# Single substitutions in a minibinder against a bacterial DUF4258 domain-containing protein

The starting design was a 92-residue minibinder, modelled with its sheet edge, neighbouring loops and first helix against a bacterial DUF4258 domain-containing protein. All structures and binding outcomes described here were computed rather than measured.

Target sequence: MKITFSRHAKRRGKLYKISEEAVKNILERKNLSQGNHEIIEDIEGFKYPLKIVISVEKDIITVITNYPLKKGRKK

Starting design: MPKVELELKSGKTIIIEQQDDEALLLTYVDKDGKEKEIGDFGLKYPVPFDSLVDEIQQSFDEAGVDLSEEDAEEIVDAGIDFWNENIKPLLQ

The two are predicted to dock like this:
């Protein structure tokens, strides 16, 4: 499985100081089927859990966006 | 680069413009006409509508602009329309 980052995900990663390595480590631990997934994971050093939006097609995982998910934002 | 000024039902004014071949850039214009950059809005890859709404709502909140869910939905809809009309046809 190859993991790539969209340009948007890279910009959001730089904005929030999210390591691409940390995101890759999370994704490599998951059993990911084909299609779209939204992953919410607690990461050491972050105040909020990380939301990672991905698309899996064949052997490629594309990270579409990633950002800290602040609690109480759904409404 | 193409851009449009969007006026929400709430009265807020948003500038939508192309950031690059993957994303739009959103700017809030306050009542005094001051522009505040919100951030980019990725549309190259499919993302669920609710996820786009959440990311945009959070980006506005971080910039100090309280955006209702309805405001965020209007922005996402307009952004998708703008993308499909002005950017997607130029991409191969």
């Amino acid at each position: 499985m190859k993991i790539t980052f969209s340009r948007h995900a890279k910009r959001r990663g730089k904005l929030y100081k999210i390591s691409e390595e940390a995101v890759k480590n999370i994704l490599e631990r998951k059993n990911l089927s084909q299609g779209n997934h939204e992953i919410i994971e607690d990461i050491e050093g972050f105040k909020y859990p990380l939301k990672i939006v991905i698309s899996v097609e064949k052997d490629i995982i594309t990270v579409i966006t990633n950002y800290p998910l602040k609690k109480g934002r759904k409404k | 680069m193409p851009k449009v000024e969007l006026e929400l039902k709430s009265g807020k004014t948003i500038i939508i413009e192309q950031q690059d071949d993957e994303a739009l850039l959103l700017t809030y214009v306050d009542k005094d006409g001051k522009e505040k950059e919100i951030g980019d809005f990725g549309l190259k890859y499919p993302v669920p509508f609710d996820s786009l709404v959440d990311e945009i709502q959070q980006s506005f909140d971080e910039a100090g602009v309280d955006l209702s869910e309805e405001d965020a939905e209007e922005i996402v809809d307009a952004g998708i329309d703008f993308w499909n009309e002005n950017i997607k046809p130029l991409l191969q």

Acidic binder residues faced a basic target helix: D20 and D21 formed salt bridges with target R7, D20 and D40 with target R11, and E55 with target R12. Binder loop residues Y45 and V47 lay against I64 on the target's sheet. The binder's first helix, from S51 to E62, made largely polar contacts that reached target K70 and K74. Each design below carried one substitution in the binder and was compared with the baseline, the best design at that point.

(1) E22L replaced a loop glutamate that rested against target R7 and hydrogen-bonded to its backbone. The substitution was predicted to weaken binding greatly and was not kept. The variant could not be placed reliably on the target, so its contacts were unknown. Removing a negative charge beside an arginine was a plausible cause.

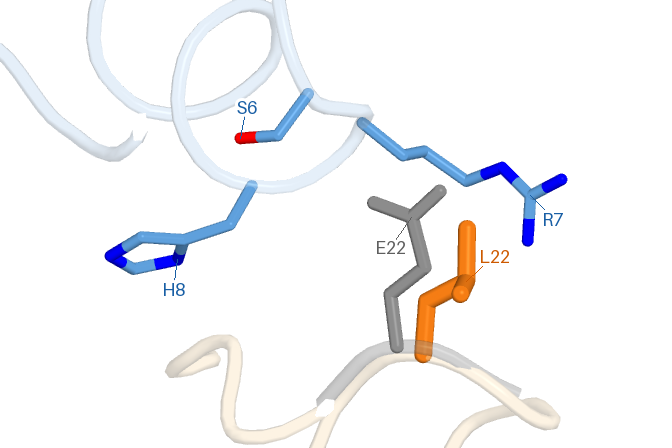
E22L overlaid on the baseline pose near target S6, R7 and H8, with the old side chain in gray, the new one in orange and target residues in blue. Only one of the repeated predictions is pictured each time, with dashes for its possible hydrogen bonds; the text counts only contacts that most of the models share.

(2) A23M lengthened a residue on the third strand that only grazed target R11. The computed effect on binding was favorable, and this design became the baseline. M23 lay against target R7, H8 and R11. Binder F41 gained contact with target H8 and R12, and binder Q19 a hydrogen bond to target R11, while the hydrogen bonds from binder E22 to target R7 and from binder D40 to target H8 were lost. The flexible, nonpolar methionine probably filled space along the arginine side chains that alanine could not reach.

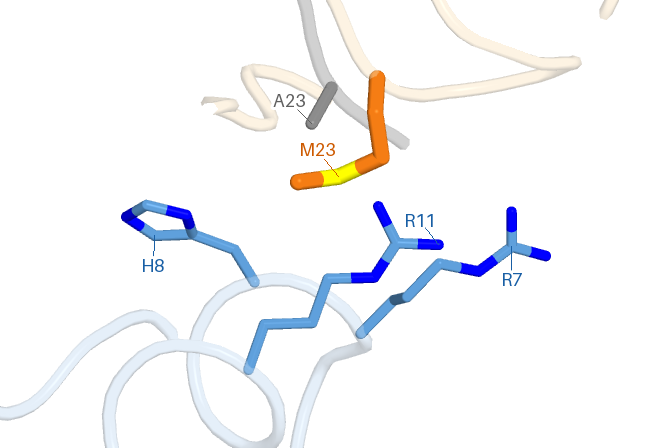
A23M with target R7, H8 and R11.

(3) S59N placed an amide in the first helix, where serine had hydrogen-bonded to target R12. Predicted binding by the variant fell far behind that of the baseline, which was retained. No dependable model of the complex emerged to explain this. Asparagine is bulkier than serine and poorly suited to helices, and it may have disturbed the site without offering a compensating charge.

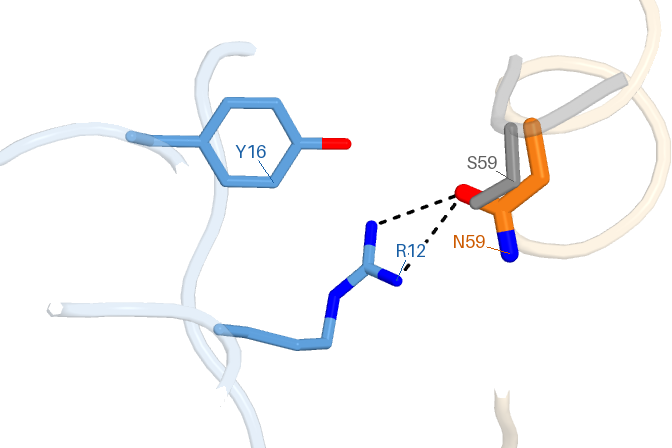
S59N with target R12 and Y16.

(4) S59D exchanged the same serine, the hydrogen-bond partner of target R12, for an acid. As far as modelled binding went, the substitution was beneficial, and it joined A23M in the baseline. D59 formed a salt bridge with target R12. Elsewhere, binder V47 gained contact with target H8 and T65, and binder P48 with target V53, although the salt bridges from binder D20 to target R11 and from binder E22 to target R7 disappeared. Because aspartate and asparagine are nearly the same size, their opposite outcomes pointed to the negative charge as the useful feature.

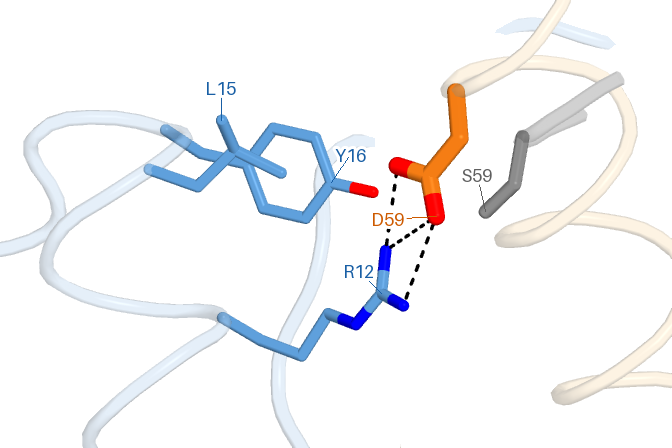
S59D with target R12, L15 and Y16.

(5) E7K reversed the charge of a residue on the binder's first strand that had no persistent contact with the target. All told, the variant was predicted to bind about as well as the baseline, and it was not adopted. The lysine likewise found no steady partner, and the position probably lay too far from the interface for its charge to matter.

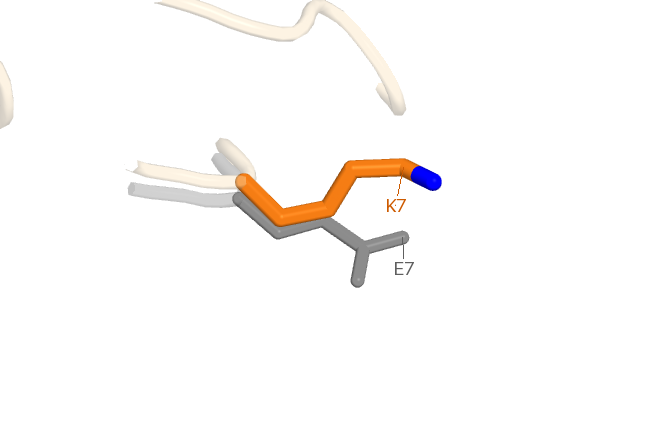
E7K, with no target residue near enough to be drawn.

(6) D59I put a branched hydrocarbon in place of the aspartate that paired with target R12. The substitution sharply weakened predicted binding, and D59 stayed. Isoleucine only brushed target R12 and Y16, and the contacts that binder V47 and P48 had gained with S59D were lost. New interactions, including a salt bridge from binder D40 to target R12, apparently did not compensate. This supported the inference that position 59 contributed through charge pairing.

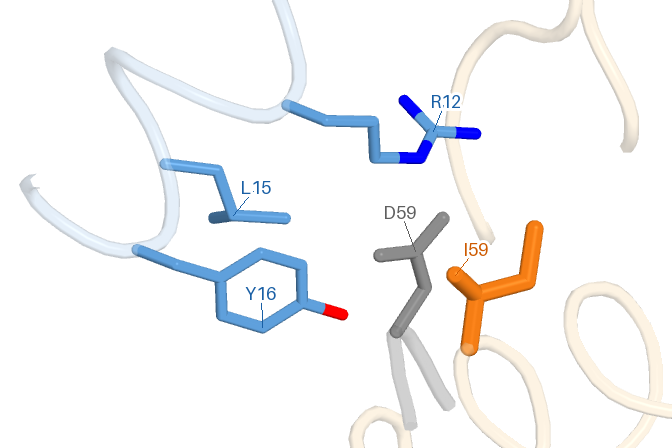
D59I with target R12, L15 and Y16.

(7) M23Y introduced an aromatic ring in place of the methionine, which in the current baseline lay against target R7. Its computed effect was strongly unfavorable, and the baseline was unchanged. The variant had no well-defined binding position from which to read contacts. A wide, rigid ring may not have fitted the space that accommodated methionine.

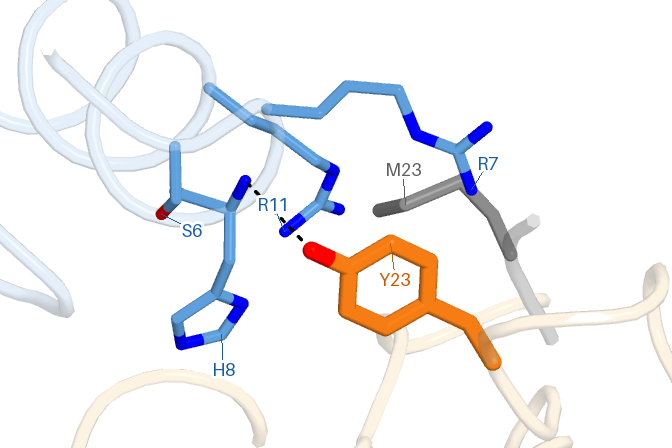
M23Y with target S6, R7, H8 and R11.

(8) Y45F removed the hydroxyl from a loop tyrosine that sat on target S6, T62 and I64. Predicted binding by the variant far surpassed that of the baseline, and Y45F was carried forward with A23M and S59D. F45 touched the same target residues, and binder F41 made contact with target R12. So small a change in contacts did not explain the size of the gain. One possibility was that the hydroxyl had been partly buried without a good hydrogen-bond partner, a cost that phenylalanine would avoid.

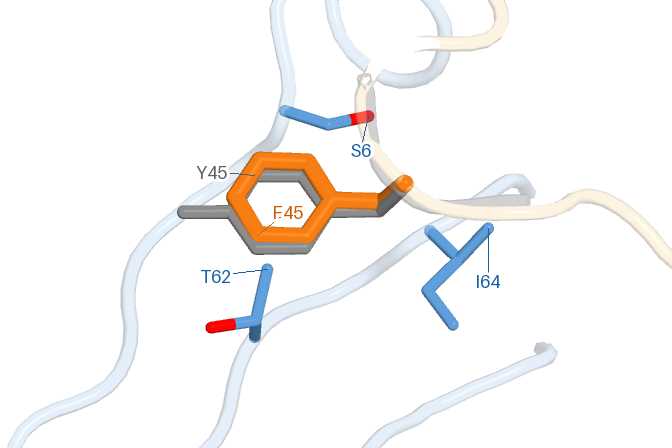
Y45F with target S6, T62 and I64.

(9) E22A shortened the loop glutamate, which at this stage leaned on target R7. For predicted binding, the substitution was highly detrimental, and it was discarded. As with leucine, the complex could not be modelled with confidence. Losses with both a small and a large nonpolar residue suggested that glutamate's charge or polarity mattered more than its bulk.

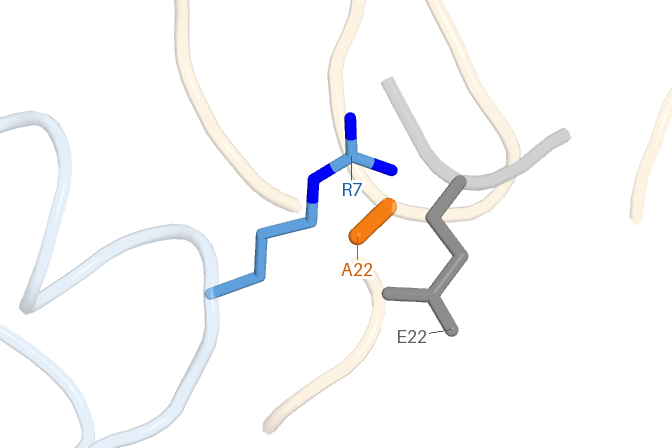
E22A overlaid on the baseline pose beside target R7.

(10) E7K was made again, now in the baseline containing F45, where binder E7 still had no stable target contact. Overall, the variant was expected to bind much as the baseline did, and E7 was retained. The lysine again did not engage the target. A salt bridge between binder E62 and target K70 was lost, which suggested that this pair contributed little.

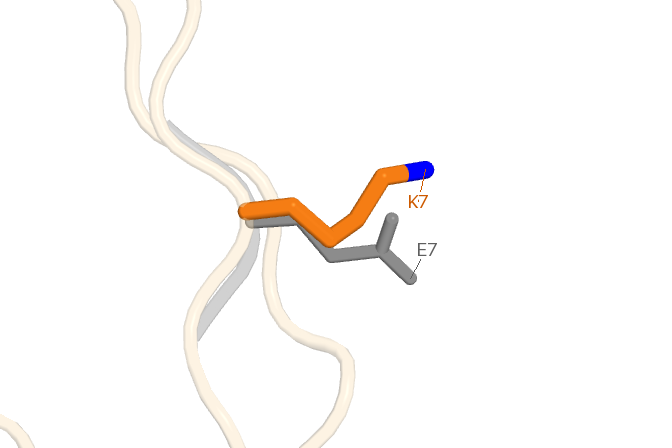
E7K in the binder, with no target residue within drawing range.

(11) M23Q swapped the methionine resting on target R7 for a polar residue of similar length. The substitution was computed to weaken binding substantially, so M23 remained. Q23 lay against target R11 instead, and binder F41 lost contact with target H8 and R12. Length alone thus seemed insufficient, and methionine's nonpolar character may also have helped to seat F41 on the target helix.

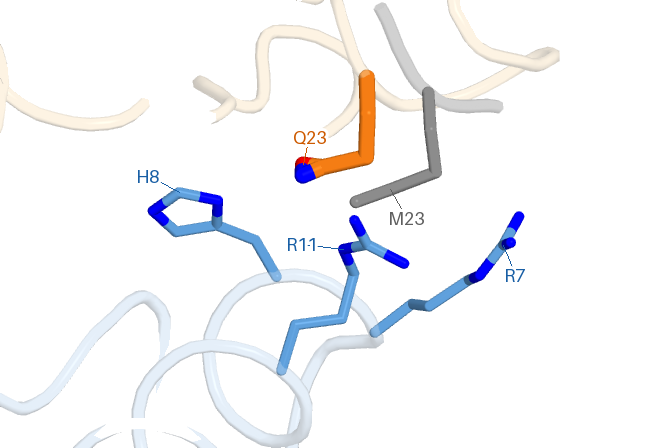
M23Q with target R7, H8 and R11.

(12) G42H added a side chain to a loop glycine whose backbone hydrogen-bonded to target H8. The predicted effect was very unfavorable, and the glycine was kept. No trustworthy arrangement of the two proteins was obtained. Histidine may have crowded a spot where the backbone approached the target closely, or disfavored a loop conformation accessible to glycine.

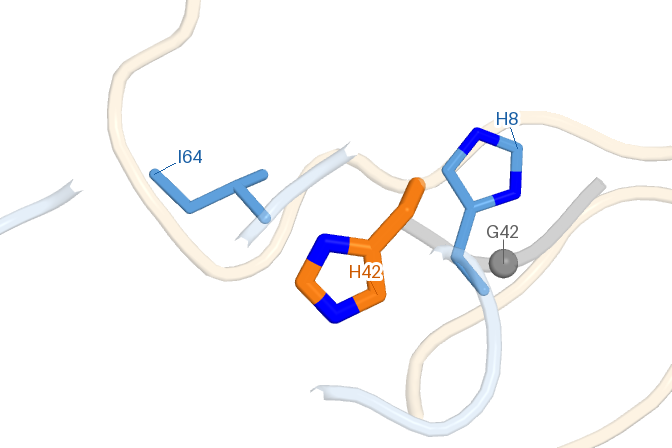
G42H with target H8 and I64.

(13) S51N enlarged a serine in the first helix that touched and hydrogen-bonded to target Y67. Modelled binding by the variant trailed that of the baseline by a wide margin, and it was set aside. N51 kept both kinds of interaction with target Y67, so its own contacts did not account for the loss. Nearby, binder V47 left target T65, and binder D50 lost its salt bridge to target K51, though also its unfavorable proximity to target E38. The larger side chain may have shifted this end of the helix against the target's sheet.

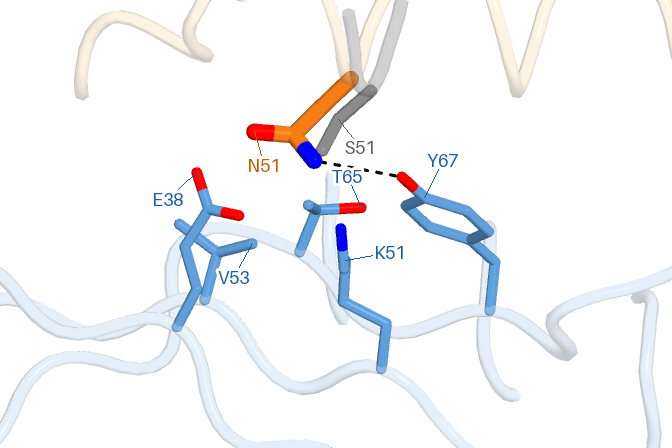
S51N with target E38, K51, V53, T65 and Y67.

(14) D54E added a methylene to a helix aspartate that formed a salt bridge with target K71 and both touched and hydrogen-bonded to target Y67. In terms of expected binding, the substitution was detrimental, and D54 was retained. E54 preserved the interactions with target Y67 but paired with target K51 instead of K71, while binder D50 lost its own bridge to that K51. The longer acid probably competed for a neighbour's partner while giving up its own.

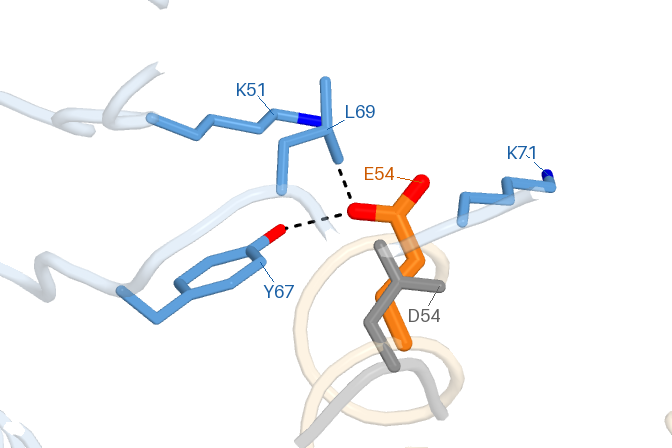
D54E with target K51, Y67, L69 and K71.

(15) M23E placed an acid where methionine contacted target R7. All told, the variant was predicted to bind far more weakly, and the baseline stood. E23 formed a salt bridge with target R11, and binder E22 gained one with target R7. However, binder F41 lost contact with target H8 and R12, as it had with M23Q, and binder G42 lost its backbone hydrogen bond to target H8. The added charge pairs appeared to be worth less than the close fit they displaced.

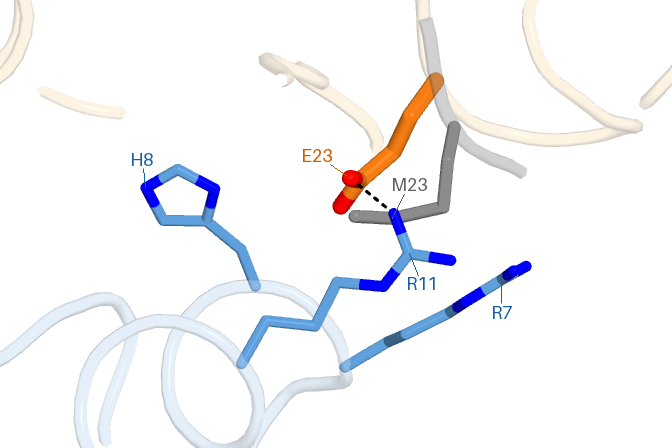
M23E with target R7, H8 and R11.

(16) E22K reversed the charge of the loop glutamate lying against target R7. The substitution severely weakened computed binding and was rejected. The variant's position on the target was too uncertain to assign contacts. Repulsion from target R7 may have contributed, but since leucine and alanine had also fared badly, loss of the carboxylate was the simpler common explanation.

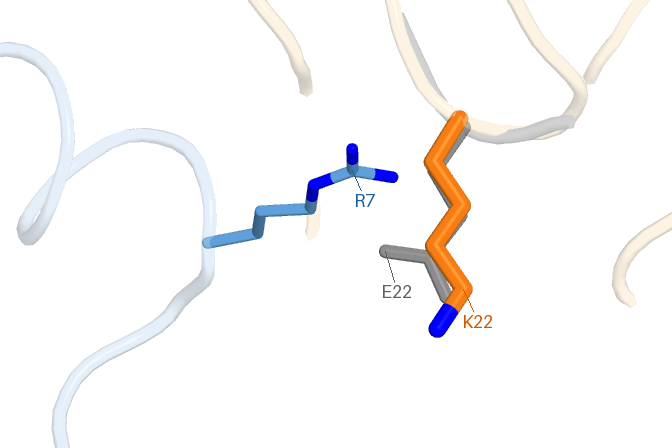
E22K overlaid on the baseline pose beside target R7.

The best design overall was design 8, which combined A23M, Y45F and S59D. It was predicted to bind far better than the starting design, and its interface was modelled with confidence.

Final design: MPKVELELKSGKTIIIEQQDDEMLLLTYVDKDGKEKEIGDFGLKFPVPFDSLVDEIQQDFDEAGVDLSEEDAEEIVDAGIDFWNENIKPLLQ

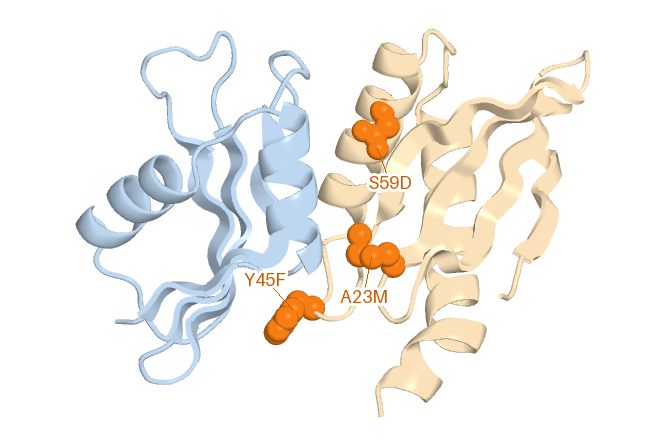
The final complex, with the target in pale blue, the binder in pale orange and the substituted side chains M23, F45 and D59 as orange spheres.

Against this target, the predictions favored a binder that combined well-placed acids with close nonpolar packing. In the final model, binder D20 and D21 paired with target R7, D40 with target R11, D50 with target K51, D54 with target K71 and D59 with target R12, while binder E55 hydrogen-bonded to target H8 and T65. Packing came from binder M23 and F41 on the target helix, and from binder F45, V47 and P48 around target V53, T62 and I64. Several of these positions were never varied, so their importance was inferred from contacts alone.

Among the binder residues compared, the predictions favored glutamate at 22, a flexible nonpolar methionine at 23, glycine at 42, an aromatic ring without a hydroxyl at 45, a small serine at 51, and aspartate at 54 and 59. They disfavored nonpolar or basic residues at 22, uncharged residues at 59, polar or aromatic residues at 23, and larger side chains at 42, 51 and 54, and they were indifferent to charge reversal at 7. Although the target surface was basic, an added acid improved predicted binding at 59, where nearby packing was extended, and worsened it at 23, where packing was lost.